# Fitting a minibinder to the helices and loops of a DinB family protein

How does a small protein grip a surface that mixes greasy side chains with charged groups and bare backbone? Covering the nonpolar parts releases water, but any polar group buried along the way needs a new partner. This site on a DinB family protein from Deinococcus poses that problem across both helices and loops.

The target sequence: MKTLPLTYRDYFTPQDLEGFSPQISRLVYGLEYVRANTLFAVQGLTTAQLDTQVLPGGNTTGMLLAHFAGTESGYQQLTFQGNENGFKRPENLLGAAGLRERDDDWLAHTFRPWDWTFDVSPQWCWFHVIEDELRHQGQIAILRKELERREQA

The starting design, a minibinder of 91 residues: MIKTRIVKLGDNSFILVLDIYKDDDGKEKVNGVLFYLPSEKEIKTGEYPPLLIPVATIEKDDDWEEKMVEKAKEALEENGYDVDDMEVEED

Predicted structure:
């Protein structure tokens, strides 16, 4: 059984975390793994680079980081509080401490948010937080390549 | 509107991400989050401190940036950092 905090090597062997339900444990592993890889991808960028809009109307790297925090905040508000309007109202993240207070039965329960016509679970919501950040890591990689190219010009 | 700042504490670096928005009542607010930037050594070893530190949500008054920097100092102190030599790189 493992205890927080995790290190990067730990992400390769997810297991039960002391004080957490088994599926909540694996969710914490995934959230921390994707976040670590995001921060590896932005390491060494300057404030100017983080705030550069590479494509007209496109996201900056800083905007993508804010999006990751805002998406996690939005699903925290949706799943912990039932607040369907939280995606435009960021709140402070609870991280693993918030998930610690939930168990696998909570993770699997179902509800129907917004105007959707089918049920979802907190398990899908928190998987989507991971998946969304992972998808945007590819965007960060592309932005970084262009920023590095501009520094050589 | 999103703004970022690099925060330095000795050999440690963070990105302070600032999200300026309007709440349901039309009041301007600022949310701050710190992302720890692992060193190349920490990336290789895989051993690093927590990567995300929530800071605060404050009202966007005339002094909001100075207030957010002070909130960031408080959050860093709560996480065990010595903030005496903290530097914030401006855009």
């Amino acid at each position: 059984m493992k205890t927080l905090p995790l290190t990067y090597r730990d992400y390769f062997t997810p297991q039960d975390l002391e004080g957490f339900s088994p599926q909540i444990s694996r969710l914490v592993y995934g959230l921390e793994y994707v976040r670590a890889n995001t921060l590896f991808a932005v390491q060494g960028l300057t404030t100017a680079q983080l705030d550069t809009q590479v494509l007209p109307g496109g996201n900056t790297t800083g905007m993508l980081l804010a999006h990751f925090a805002g998406t996690e905040s939005g699903y925290q508000q949706l799943t912990f509080q039932g607040n369907e309007n939280g995606f435009k109202r960021p709140e402070n993240l609870l991280g693993a401490a918030g998930l610690r207070e939930r168990d696998d039965d909570w993770l699997a329960h179902t509800f129907r948010p917004w105007d959707w016509t089918f049920d979802v679970s907190p398990q899908w919501c928190w998987f989507h937080v991971i998946e969304d950040e992972l998808r945007h890591q590819g965007q960060i990689a592309i932005l970084r390549k262009e920023l590095e190219r501009r520094e050589q010009a | 509107m999103i703004k970022t700042r690099i925060v330095k504490l000795g050999d440690n670096s963070f990105i302070l991400v600032l999200d300026i928005y309007k709440d349901d009542d039309g009041k301007e607010k600022v949310n701050g989050v710190l992302f720890y930037l692992p060193s190349e050594k920490e990336i290789k070893t895989g051993e690093y401190p927590p990567l995300l530190i929530p800071v605060a949500t404050i009202e966007k008054d005339d002094d909001w940036e100075e207030k957010m920097v002070e909130k960031a100092k408080e959050a860093l102190e709560e996480n065990g950092y010595d903030v005496d030599d903290m530097e914030v790189e401006e855009d």

Every structure and binding outcome here is computed, not measured. Each variant makes one substitution in the binder and is compared with the reference, the best design so far.

## 1. N31L

Binder N31, on the third strand, rests against P90 in a target loop. Computationally, the binder carrying N31L binds less well than the reference. The variant has no reliably modelled placement on the target, so there are no new contacts to explain the loss.

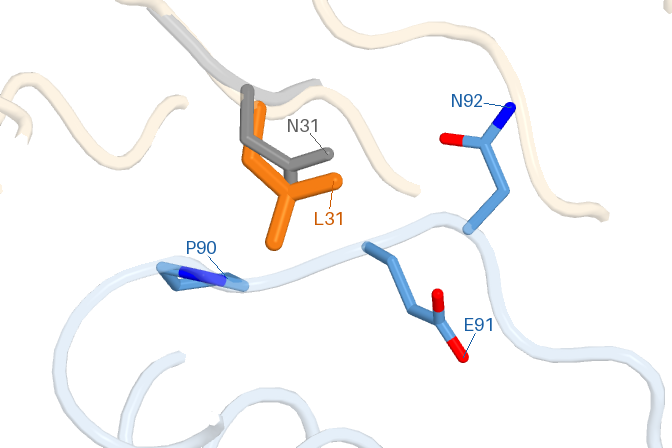
N31L near target P90, E91 and N92, with the old side chain in gray, the new one in orange and target residues in blue. Dashes in these pictures mark polar contacts in a single prediction; the description keeps to bonds found in a majority of the models.

## 2. N31I

N31I replaces the same amide beside target P90 with a β-branched hydrocarbon. Binding-wise, the variant is predicted to be about unchanged, and the reference stays.

I31 still touches P90, but binder Y21 no longer does, and binder K29 comes close to the like-charged target R89. Any benefit from a greasier side chain may be offset by these shifts.

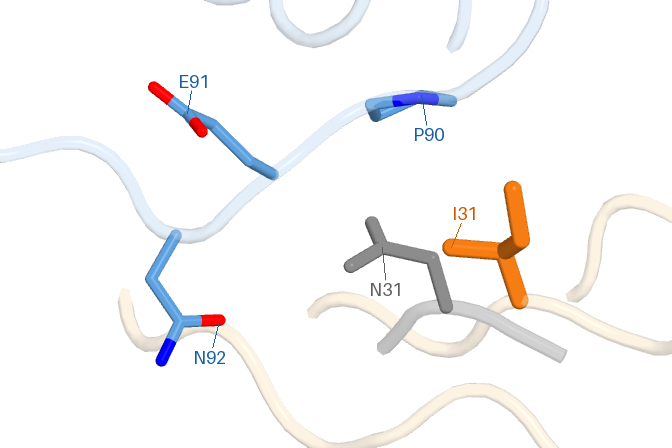
N31I with target P90, E91 and N92.

## 3. I43V

Binder I43, in the first helix, lies against target F40. With I43V, the binder appears in the model to bind about as tightly, so the substitution is not kept. Valine maintains the F40 contact, suggesting that isoleucine's extra carbon adds little.

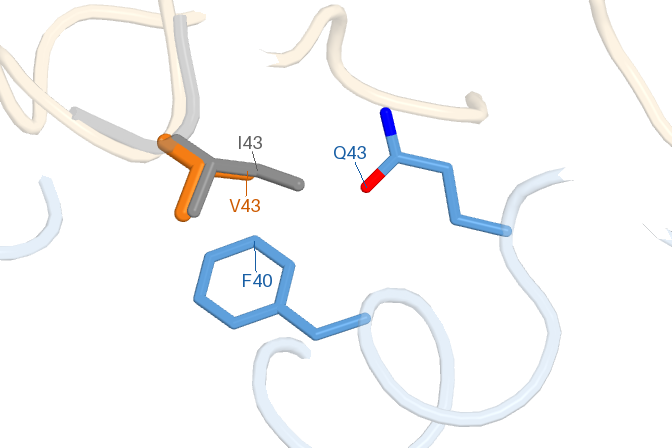
I43V beside target F40 and Q43.

## 4. F35Y

Binder F35 extends from the third strand to meet R35, L39 and L65 on the target's helices. Computationally, F35Y binds favorably compared with the reference and takes its place.

Tyrosine keeps all three contacts and adds a hydrogen bond to the backbone of target L65, although binder E47 loses touch with target T7. The gain probably comes from preserving the ring's fit while placing a hydroxyl where it has a partner.

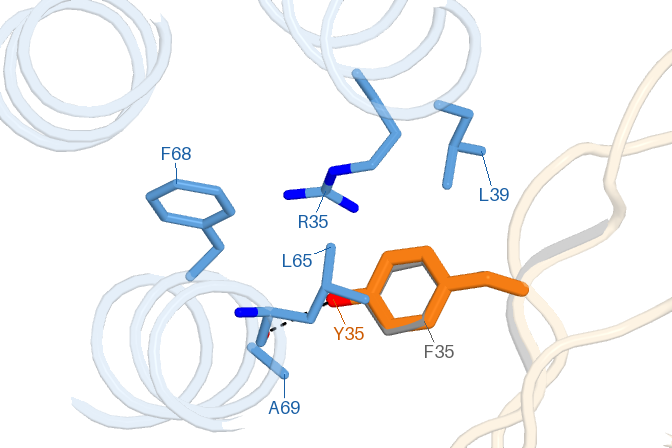
F35Y among target R35, L39, L65, F68 and A69.

## 5. I15M

Binder I15, on the second strand, contacts target L50 and L65. Predicted binding for I15M is severely impaired, and no dependable bound arrangement emerges. Methionine is also hydrophobic, so the trouble may be shape: a long, flexible chain could fit these leucines less well than a compact, branched one.

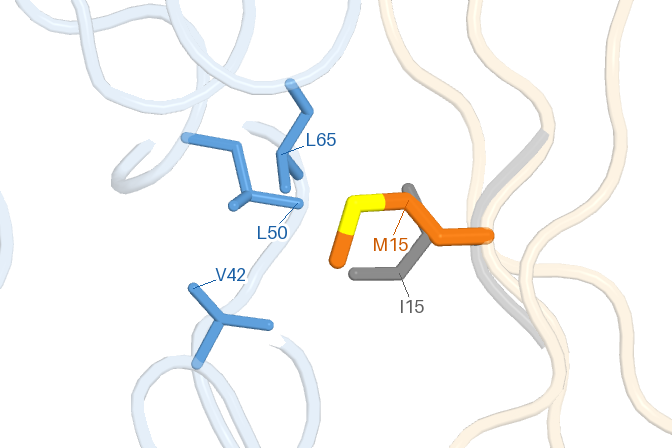
I15M with target V42, L50 and L65.

## 6. Y35L

Binder Y35 touches target R35, L39 and L65 and hydrogen-bonds to the L65 backbone. With Y35L, the binder is predicted to bind far less tightly.

Leucine reaches only L65 and cannot make the hydrogen bond. Elsewhere, binder I15, Y21 and D24 lose contacts with target L65, P90 and R89, respectively. Binder P38 gains one with target L39, and binder K44 forms a backbone hydrogen bond with target Y8, but these do not compensate. A broad ring seems necessary to span this patch.

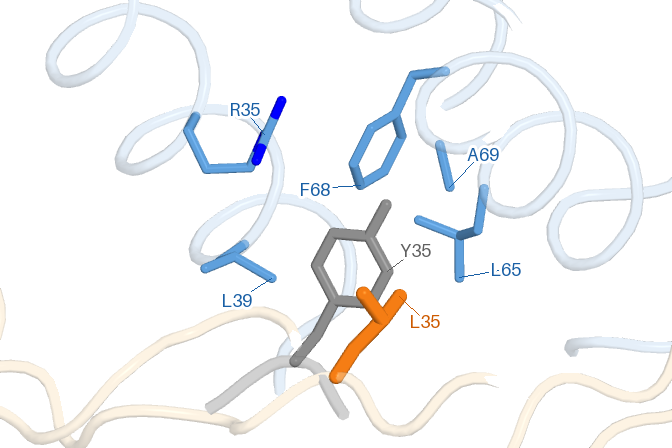
Y35L among target R35, L39, L65, F68 and A69.

## 7. I2M

Binder I2, on the first strand, sits against M63 and A66 of a target helix. Computationally, I2M binds unfavorably compared with the reference.

Methionine retains both neighbors and also reaches target G62, so lost contacts are not the explanation. Isoleucine's β-branching suits a strand, and giving it up may cost more than the added reach returns.

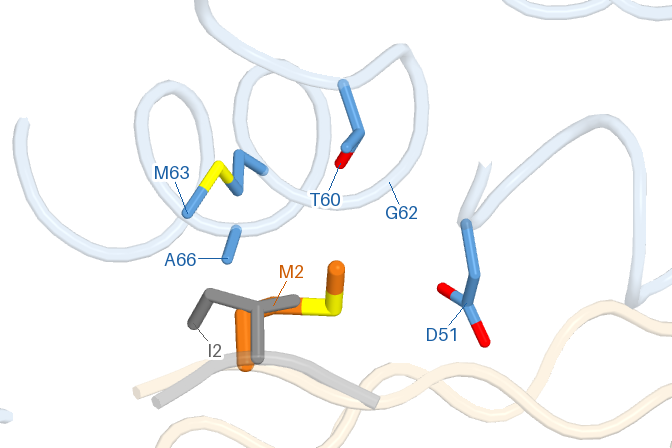
I2M near target D51, T60, G62, M63 and A66.

## 8. N31L, with Y35 present

N31L now enters the reference carrying F35Y, where binder N31 still lies against target P90. Binding-wise, the variant is predicted to be impaired. This time leucine is modelled touching P90, so the contacts offer no clear cause, but the outcome agrees across both backgrounds.

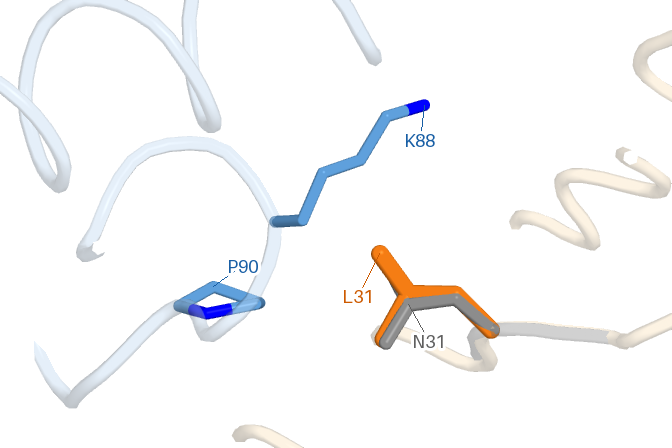
N31L near target K88 and P90, with the old binder laid onto the new pose.

## 9. I2L

I2L exchanges the binder isoleucine that meets target M63 and A66 for its isomer. The binder is expected to hold the target far less tightly, and its position on the target is uncertain.

The two side chains have the same size and similar greasiness. That points to the location of the branch as important, either for the strand or for its fit against the helix.

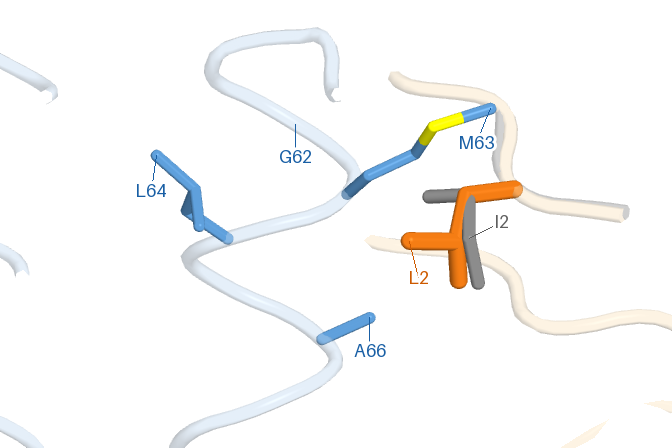
I2L near target G62, M63, L64 and A66, with the variant laid onto the earlier design's pose.

## 10. N31V

N31V puts a small branched side chain in place of the binder asparagine at target P90. Computationally, it binds less well than the reference.

Valine still touches P90, leaving the loss unexplained by contacts. With leucine worse and isoleucine only level, extra hydrophobicity seems to offer no advantage here.

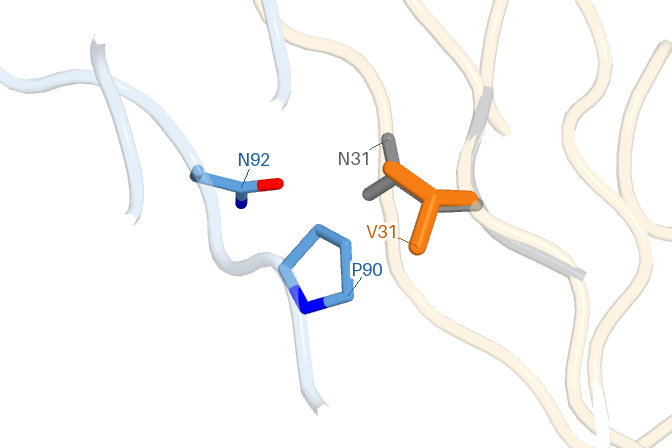
N31V beside target P90 and N92.

## 11. L52K

L52, in a binder loop, contacts target R35 and L93 in the reference. Predicted binding for L52K is greatly impaired, with no trustworthy model of the complex. Lysine would bring a positive charge near an arginine while offering the target leucine a poorer nonpolar partner, and either could contribute.

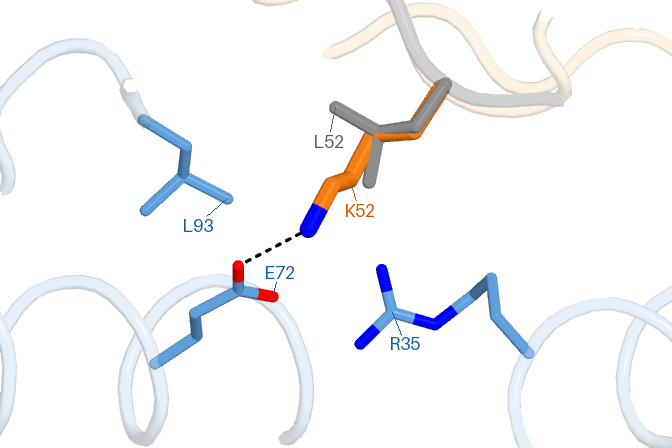
L52K with target R35, E72 and L93.

## 12. V17H

Binder V17, on the second strand, nestles against target L65 and A66. With V17H, the computed grip on the target is much weaker, and the binder cannot be placed with confidence. Histidine's larger, polar ring probably crowds the helix or buries nitrogens without partners.

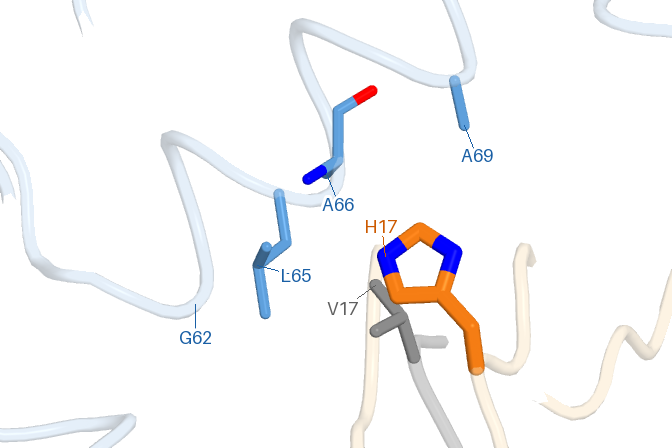
V17H near target G62, L65, A66 and A69.

## 13. I43K

In the current reference, binder I43 touches target F40 and Q43. Computationally, I43K binds favorably and becomes the new reference.

Lysine keeps the F40 contact but drops Q43. Binder E47 regains target T7, while binder D24 loses its close contact with target R89. No new salt bridge accounts for the gain. Since valine is also tolerated, this may be an exposed position where lysine's carbons can cover F40 while its charge stays in water.

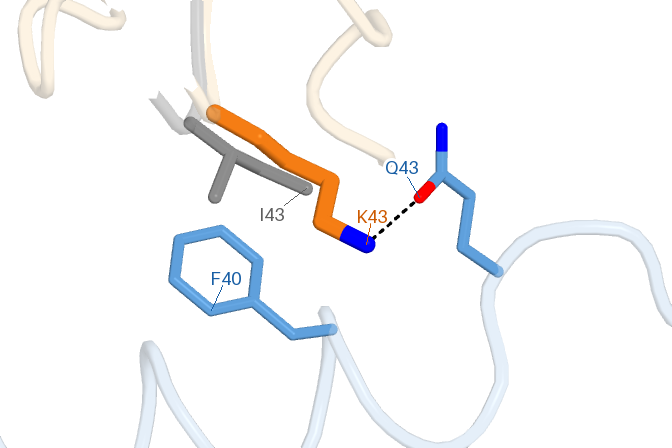
I43K beside target F40 and Q43.

## 14. I53P

I53, in a binder loop, makes no persistent contact with the target. Binding-wise, the I53P variant is predicted to be greatly improved, and it becomes the reference.

Proline touches target L93, and the charged pairs rearrange. Binder D19 now lies against target R89 and forms a salt bridge with it, while binder D24 switches its salt bridge from R89 to target K88. Binder I6 and Y21 lose their contacts with target T47 and P90, respectively. Proline restricts the backbone, so it may hold the loop in a shape that seats this side of the binder better.

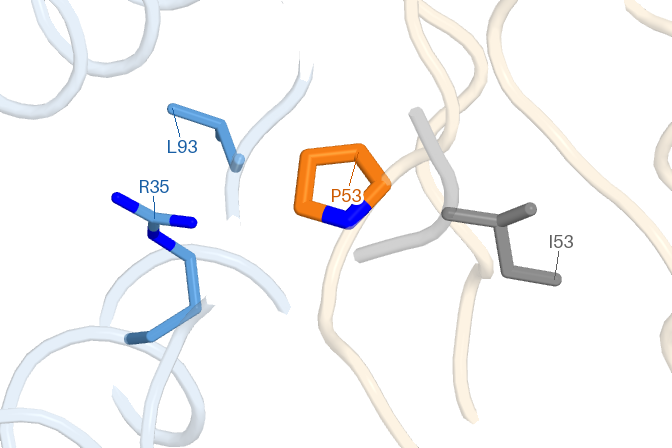
I53P with target R35 and L93.

## 15. I2K

Binder I2 now contacts only target M63. With I2K, the binder appears in the prediction to bind far less tightly, and the reference stands.

Lysine touches both M63 and A66. Binder I6 recovers target T47, while binder D91 loses target A48. A charge beside this nonpolar patch may be costly, and lysine, like methionine and leucine, lacks isoleucine's β-branch.

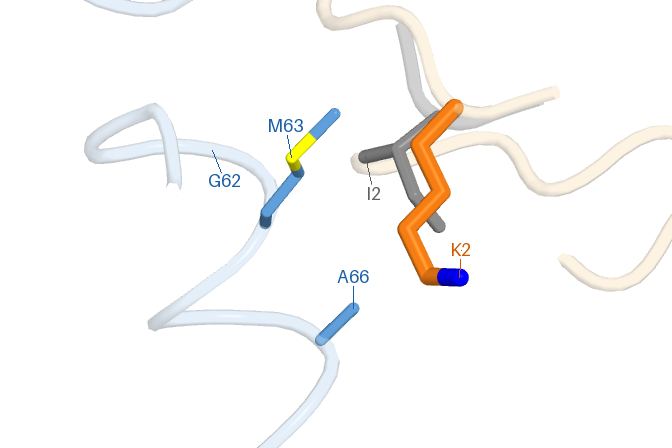
I2K near target G62, M63 and A66.

## What the predictions favor

The best design carries F35Y+I43K+I53P. Its interface is confidently modelled, and its predicted binding is far better than that of the starting design.

Its sequence: MIKTRIVKLGDNSFILVLDIYKDDDGKEKVNGVLYYLPSEKEKKTGEYPPLLPPVATIEKDDDWEEKMVEKAKEALEENGYDVDDMEVEED

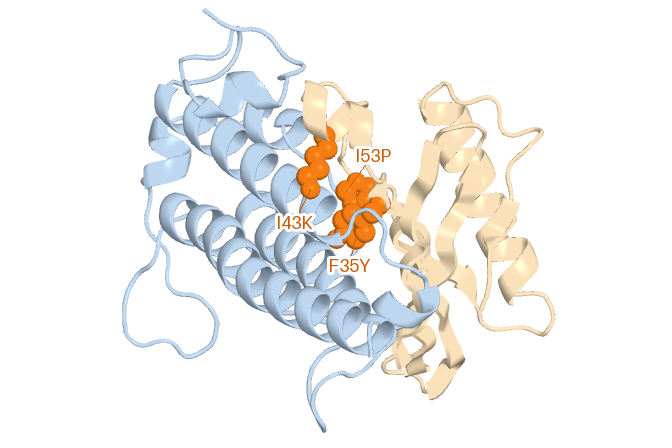
The final complex, with the target in pale blue, the binder in pale orange and side chains that differ from the start as orange spheres.

Against the target's helices, the predictions favor compact, β-branched binder residues: I2 at M63, I15 at L50 and L65, and V17 at L65 and A66. Binder position 35 does best with tyrosine, whose ring spans target R35, L39 and L65 and which hydrogen-bonds to the backbone of L65 and A69 in the final model. Beside target F40, binder position 43 is more permissive, with lysine preferred.

Along the target loop, the models favor binder L52 and P53 against L93. They also favor keeping binder N31, which in the final complex hydrogen-bonds to the backbone of target P90. Binder D19 and D24 pair with target R89 and K88, and binder T4, G46 and Y48 hydrogen-bond to target D51, Y8 and Y11, though none of these was tested by substitution.

The predictions argue against lysine at binder positions 2 and 52, histidine at 17, and loss of the ring at 35. They also discourage treating hydrophobic residues as interchangeable, since even swapping isoleucine for leucine or methionine can be costly on the strands that face this target.